Mutating a minibinder against a PUA domain-containing protein

The target was a PUA domain-containing protein: MKNALTKNDNPASQAMNMTNEWSMRKRRPVRRKNIAPLLKRLEQDLGVDLSVDGGFLEMAEYGPWTMVFVEKTPIVVEVLDDENERCVFLTLRGFLDNLDAKKWVEVDHGAIPFLMNGADCMVAGIHAAEDSVEAGDLVWIRDMTHKRPLALGWAVHDAENLVTETKGKGVKTMHWVGDELWEME

The starting minibinder was: VELNLTPEQFAKLQEMMAELGISPDDEEETIFGRLAKHMEENIDQVPEEGPDVLDLYAKVLKAYREVQAQQ

Folding the sequences together gives this model.
């Protein structure tokens, strides 16, 4: 008797798992001008002025994602949403130095063990959301006490409904502390 | 099962094992399971000094899952 209890058909929830087969491919040095459009999107969408002056910059492909490394740490990610629109975000290590960024969702500490296992964030665990969050946006999840980045993914609802809904998924997790991308130092 | 611990993380984990009465000779599943449970119950306590507690917890939890998968 075969049992598929852990199988998940949701593409976003399957972007990365414990047995992730992705590796960094086509990793090459780049100049600031090559990533300037990405830096512009970070400022526009997150309010982040990412300082890369004088730093060693690289780009790579990580599965379907385009990655930017700053000083050999993956910091920026570009990904396509379900409608094939380009989205530009920070990695969780990128958010560690950019805690003032927009697009956050706050959870209590009870959510942390589930997020560290790659689970989607349920609306029941959401304490607050930053006002600019729209359904379908990339958002980062932080704990309510220390604002520590925990995970990031795709918002199912806008800011108001993330807080007011009582059942179901709130964020479809894409990247979390402890996944293979996080472990790349 | 291997953990990629910094010296500071390793020292913190040894301290935690001593506090909990965990022997290095115990089964790996027991060691990592008890450590993960303890860290989960205390995750809202943030020390002023020492290693990143969340990063250490993530490593312990990963080790626990790997040990369980070997059965």

All structures and binding effects described here were computed rather than measured, and only experiments could confirm them.

Variant 1. K62M, in the binder's third helix, came out behind the starting design in the prediction. Lys62 had only grazed the target's Glu183, yet with methionine there the binder could not be placed reliably. Losing a positive charge near an acidic residue may have mattered, though so faint a contact offered little explanation. The starting design remained the incumbent, the best design so far.

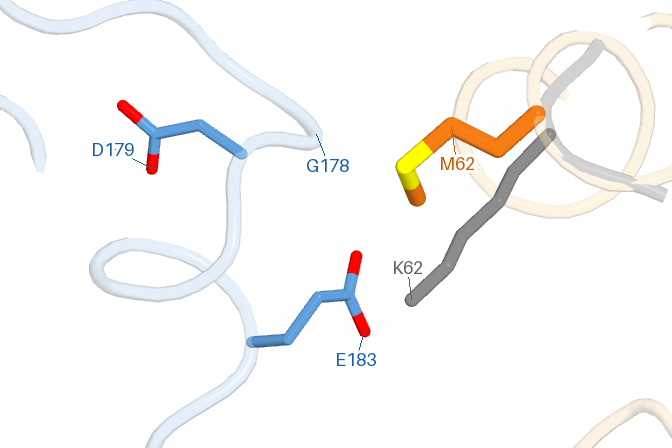
K62M laid onto the earlier pose, with the old side chain in gray, the new one in orange and the target's Gly178, Asp179 and Glu183 in blue. Each close-up shows one of several predicted models, with close polar atoms joined by dashes; the text goes by what most predictions agree on, which may be fewer bonds.

Variant 2. D52E lengthened an acidic side chain in the third helix by one carbon and came out ahead in the prediction. Asp52 had formed a salt bridge with the target's Arg148, whereas Glu52 had no stable partner. The binder shifted, bringing its Pro47 against the target's His109, Ile112 and Asp143, while its Asp44 left His109 and its Leu54 left Arg148. The benefit probably came from this new seating. D52E was carried forward.

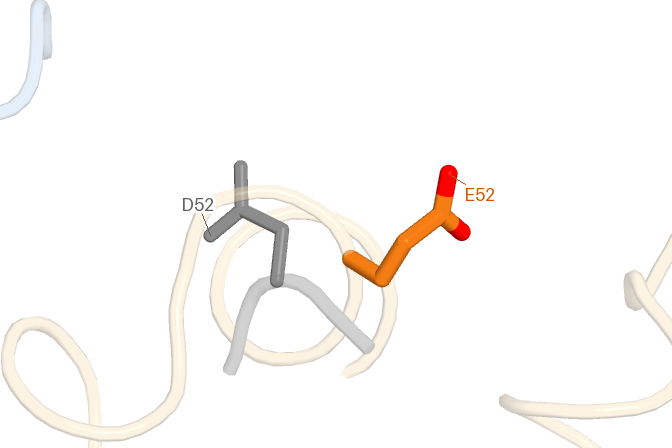
D52E, with the old binder laid onto the new pose and no target residue near enough to draw.

Variant 3. With E48S/R65Q, the design came out far behind in the prediction. In the incumbent, Glu48 on the second helix rested against the target's His146, and Arg65 on the third both touched and hydrogen-bonded to the target's Asn117. The shorter, neutral replacements may have failed to reach these partners, but the variant had no dependable pose, and neither mutation could be blamed alone.

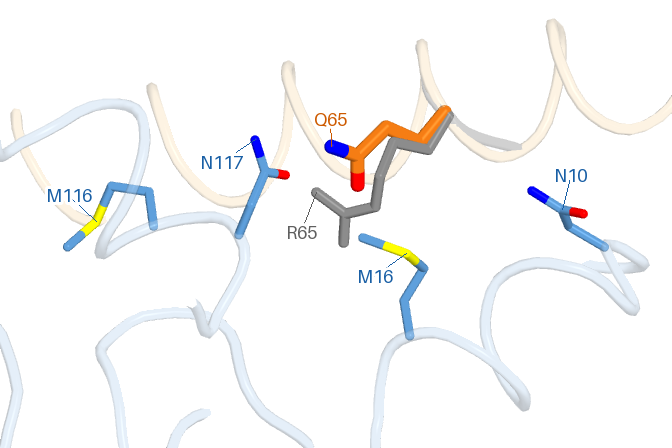
R65Q laid onto the earlier pose, near the target's Asn10, Met16, Met116 and Asn117.

Variant 4. P47F, in the second helix, came out ahead in the prediction and joined D52E in the incumbent. Like proline, Phe47 lay against the target's Ile112, Asp143 and His146 and made a backbone hydrogen bond to Arg148. It gave up the target's His109 but added packing against Arg148 and Leu150, suggesting that the larger side chain filled this site better. The binder's Asp44 and Glu48 also gained interactions with His146, while its Leu54 left Leu150 and its Tyr57 left Ile112.

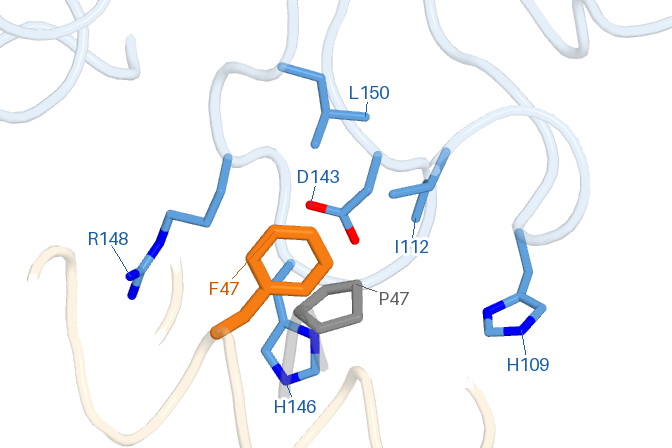
P47F among the target's His109, Ile112, Asp143, His146, Arg148 and Leu150.

Variant 5. P51F/Y57W enlarged two side chains on the third helix, and the prediction put it far behind the incumbent. Phe51 kept proline's contact with the target's Leu96 and added Arg148 and Pro149; Trp57 kept tyrosine's contact with the target's Met116 and added Ile112 and Pro113. However, the binder's Asp44 and Glu48 lost interactions with the target's His146, and its Leu54 left the target's Val177. The added bulk may have disturbed the surrounding fit.

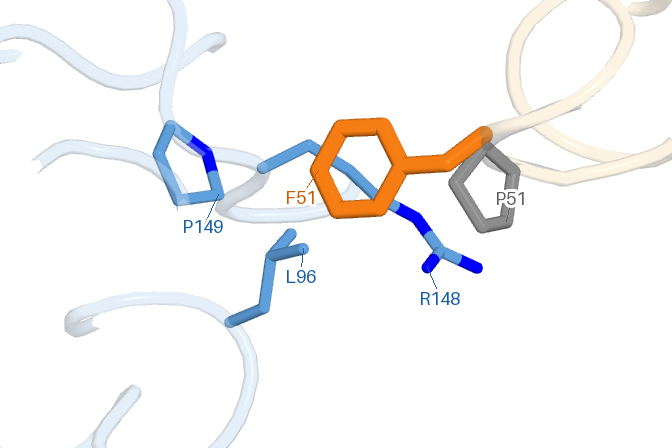
P51F beside the target's Leu96, Arg148 and Pro149, with the old binder laid onto the new pose.

Variant 6. F47G removed a side chain altogether and came out far behind in the prediction. Phe47 had been nestled among the target's Ile112, Asp143, His146, Arg148 and Leu150, and without it no reliable pose emerged. Glycine presumably left that site empty, and its flexibility may also have loosened the second helix.

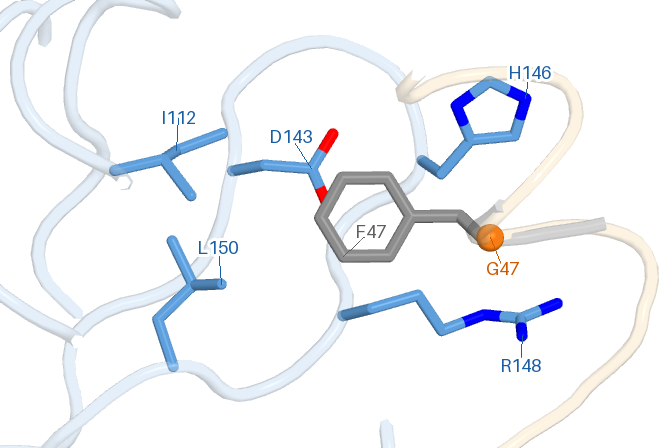
F47G laid onto the earlier pose, among the target's Ile112, Asp143, His146, Arg148 and Leu150.

Variant 7. E52D, a return to the starting residue, came out about level in the prediction, so Glu52 stayed. Neither acid held a lasting target contact. The pose shifted and moved the binder's Asp55 away from the like charge of the target's Glu183, but the original salt bridge did not return. The earlier advantage of glutamate apparently depended on context, since position 47 had changed in the meantime.

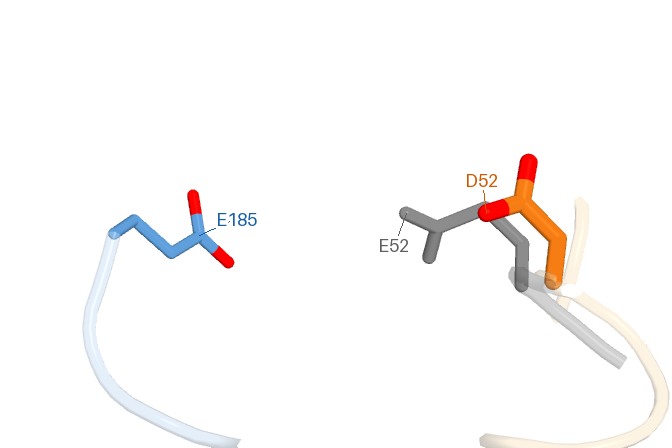
E52D, shown with the target's Glu185.

Variant 8. The third-helix mutation K62L fell behind in the prediction. In this incumbent, Lys62 donated a hydrogen bond to the backbone of the target's Gly178. Leucine's side chain could not do so and found no other partner, and the bond from the binder's Glu48 to the target's His146 also disappeared. Together with K62M, this suggested that the position suited a charged, hydrogen-bonding tip better than a hydrophobic one.

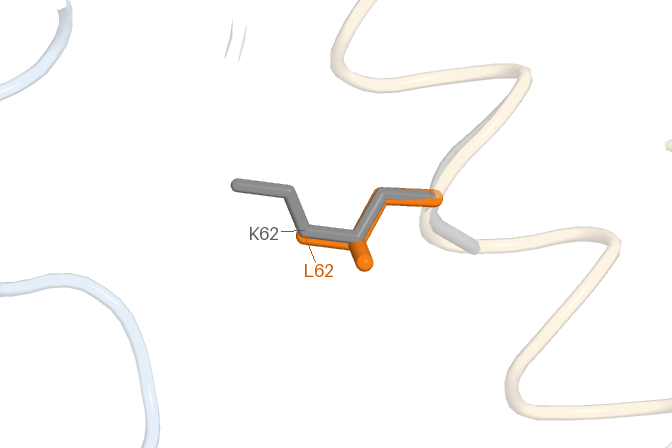
K62L, with the old binder laid onto the new pose and no target residue within drawing distance.

Variant 9. D44N/P51Y changed the second and third helices together and came out far behind in the prediction. The pose shifted, and the binder's residue 44 traded packing against the target's His146 for a hydrogen bond to His109. Tyr51 touched the target's Leu96, as proline had. Both variants with an aromatic residue at 51 had now fared badly, hinting that a compact one fitted better, although each carried a second mutation.

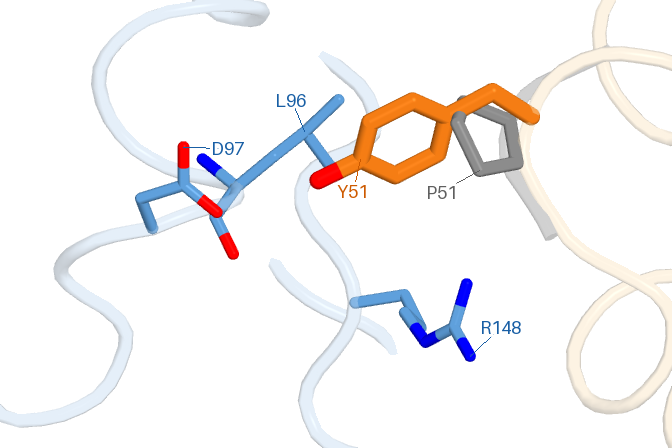
P51Y beside the target's Leu96, Asp97 and Arg148.

Variant 10. L13I/F47L came out far ahead in the prediction, and both mutations entered the incumbent. Residue 13, in the binder's first helix, had no stable target contact before or after. Leu47 kept the packing against the target's Ile112, Asp143, His146 and Arg148 and the backbone bond to Arg148, while exchanging Leu150 for His109. The binder's Asp44 moved its packing from His146 to His109 and gained a backbone hydrogen bond to His146. Its Glu48 lost a hydrogen bond to His146, and its Asp55 drew away from the target's acidic Glu183. A branched leucine may have fitted more snugly than a flat ring, but an effect of Ile13 on the fold could not be excluded.

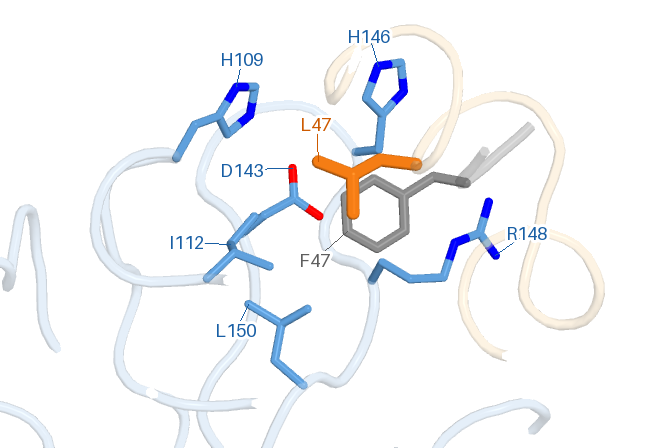
F47L among the target's His109, Ile112, Asp143, His146, Arg148 and Leu150.

Variant 11. The prediction placed R65N, in the third helix, about even with the incumbent, and it was not kept. Arg65 had leaned on the target's Asn117 and hydrogen-bonded to both that residue and the backbone of Pro113. Asn65 retained only the bond to Asn117, so arginine's charge and extra contacts appeared dispensable here.

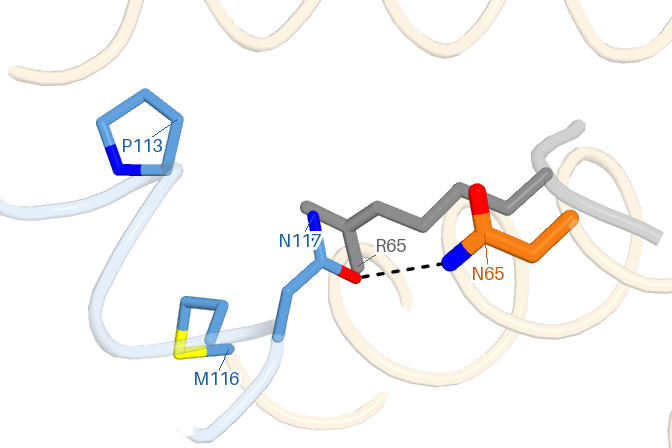
R65N next to the target's Pro113, Met116 and Asn117.

Variant 12. V1P, at the binder's amino terminus, came out neither ahead nor behind in the prediction. Neither valine nor proline engaged the target from this loop position, consistent with the lack of effect, and Val1 stayed.

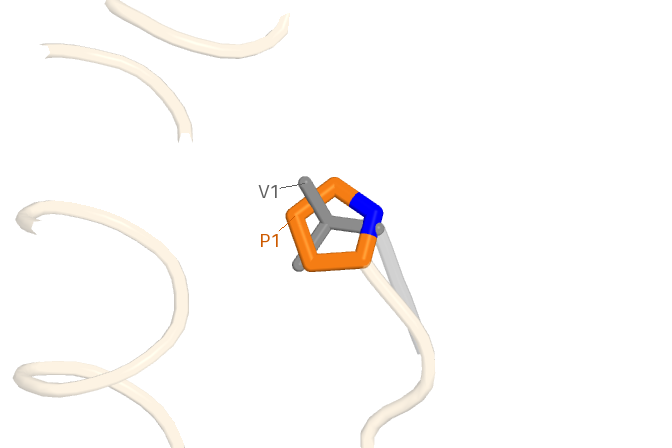
V1P, with the old binder laid onto the new pose and no target residue close enough to show.

Variant 13. L47E put an acid on the second helix and left the design far behind in the prediction. Glu47 kept the backbone bond to the target's Arg148 and still touched Asp143 and His146, but lost leucine's packing against His109, Ile112 and Arg148. The binder shifted, and its Asp44 switched a hydrogen bond from His146 to His109. The new carboxylate sat close to that of Asp143, so repulsion probably compounded the loss of hydrophobic contact.

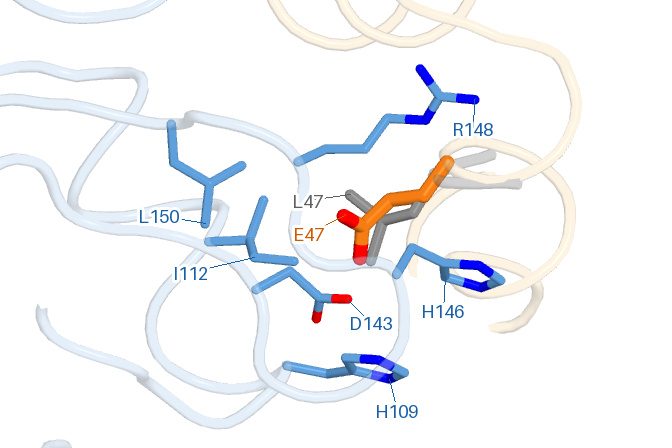
L47E among the target's His109, Ile112, Asp143, His146, Arg148 and Leu150, with the old binder laid onto the new pose.

Variant 14. I43R, one turn earlier on the same helix, came out far behind in the prediction. Ile43 had rested on the target's His109 and Ile112. Arg43 still touched His109 and hydrogen-bonded to its backbone, but no longer met Ile112. Neither that bond nor a new contact between the binder's Leu61 and the target's Pro113 seemed to repay the cost of placing a charge by a hydrophobic patch.

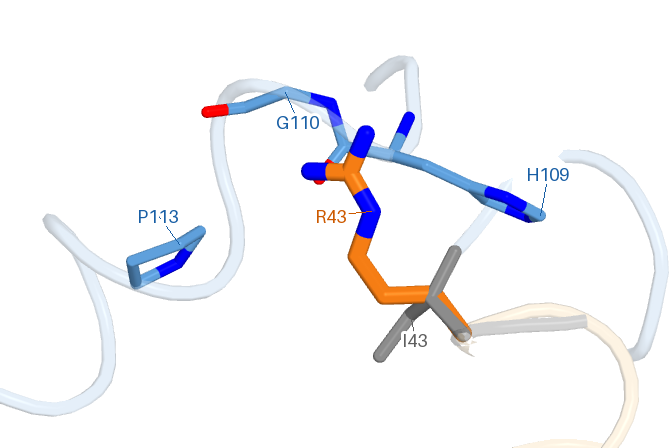
I43R near the target's His109, Gly110 and Pro113, with the old binder laid onto the new pose.

Variant 15. Shortening a second-helix acid with E48D left the design about level in the prediction. Asp48 lay against the target's His146 just as glutamate had, suggesting that either length served. The binder's Leu61 lost contact with the target's Met116 at no evident cost, and the incumbent stood.

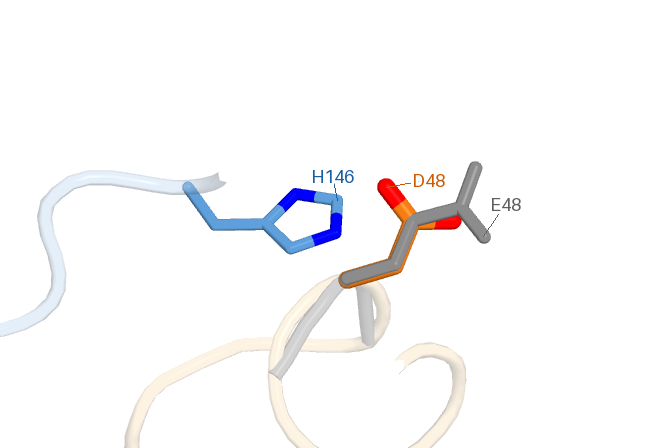
E48D beside the target's His146, with the old binder laid onto the new pose.

Variant 16. I43M came out on a par with the incumbent in the prediction and was not adopted. Methionine preserved both of isoleucine's contacts, with the target's His109 and Ile112. Set beside I43R, this implied that hydrophobic character mattered more at this position than exact shape.

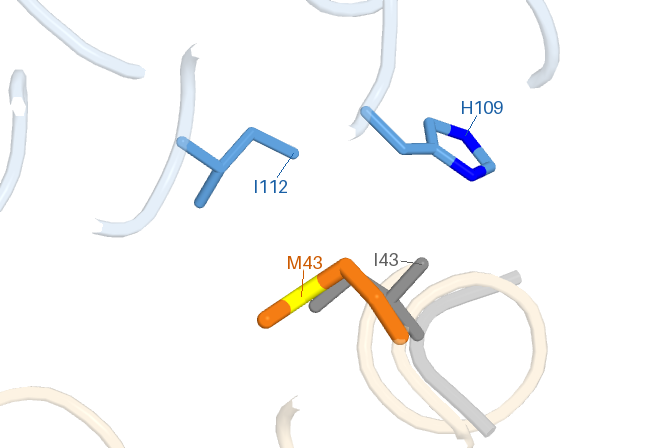
I43M beside the target's His109 and Ile112.

Variant 17. E49M/Q70N, in the second and third helices, came out roughly level in the prediction. Neither position held a lasting target contact before or after, so the new hydrophobic methionine apparently had nothing on the target to cover. The incumbent was unchanged.

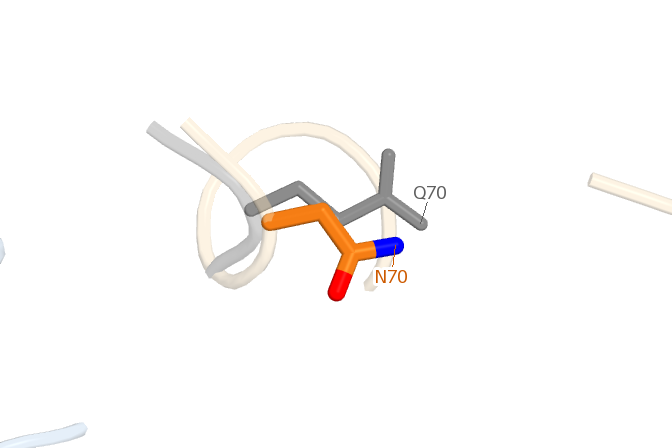
Q70N, with the old binder laid onto the new pose and no target residue near enough to appear.

The best design was variant 10, which carried L13I/P47L/D52E relative to the start. It came out far ahead of the starting design in the prediction, with a confidently modelled interface.

Its sequence was: VELNLTPEQFAKIQEMMAELGISPDDEEETIFGRLAKHMEENIDQVLEEGPEVLDLYAKVLKAYREVQAQQ

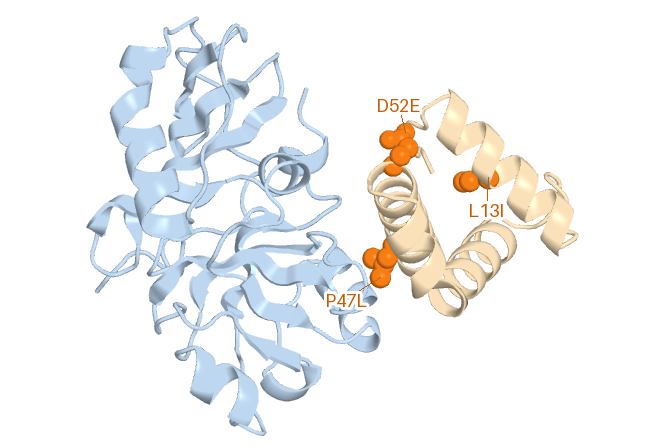
The whole final complex, with the target in pale blue, the binder in pale orange and the side chains that differ from the start as orange spheres.

Against this target, the predictions favored two hydrophobic anchors on the binder's second helix. Position 47, facing the target's His109, Ile112, Asp143, His146 and Arg148, suited a substantial nonpolar side chain, with leucine (tested only alongside Ile13) in the best design. Position 43 accepted isoleucine or methionine against His109 and Ile112. Around them, the binder's Glu40 met the target's Pro113, while Asp44 and either acid at 48 engaged the target's His146.

On the third helix, Leu54, Tyr57, Ala58 and Leu61 covered the target's Met116 and Val177, Pro51 met its Leu96, and Asp55 hydrogen-bonded to its Trp182, though none of these binder positions was mutated alone. The predictions preferred lysine at 62, which ended in a salt bridge with the target's Glu183, and accepted arginine or asparagine at 65 as a partner for the target's Asn117.

They disfavored glycine or glutamate at 47, arginine at 43 and hydrophobic replacements at 62, as well as the pairs E48S/R65Q, P51F/Y57W and D44N/P51Y. Overall, they favored a well-seated second helix over simply adding contacts.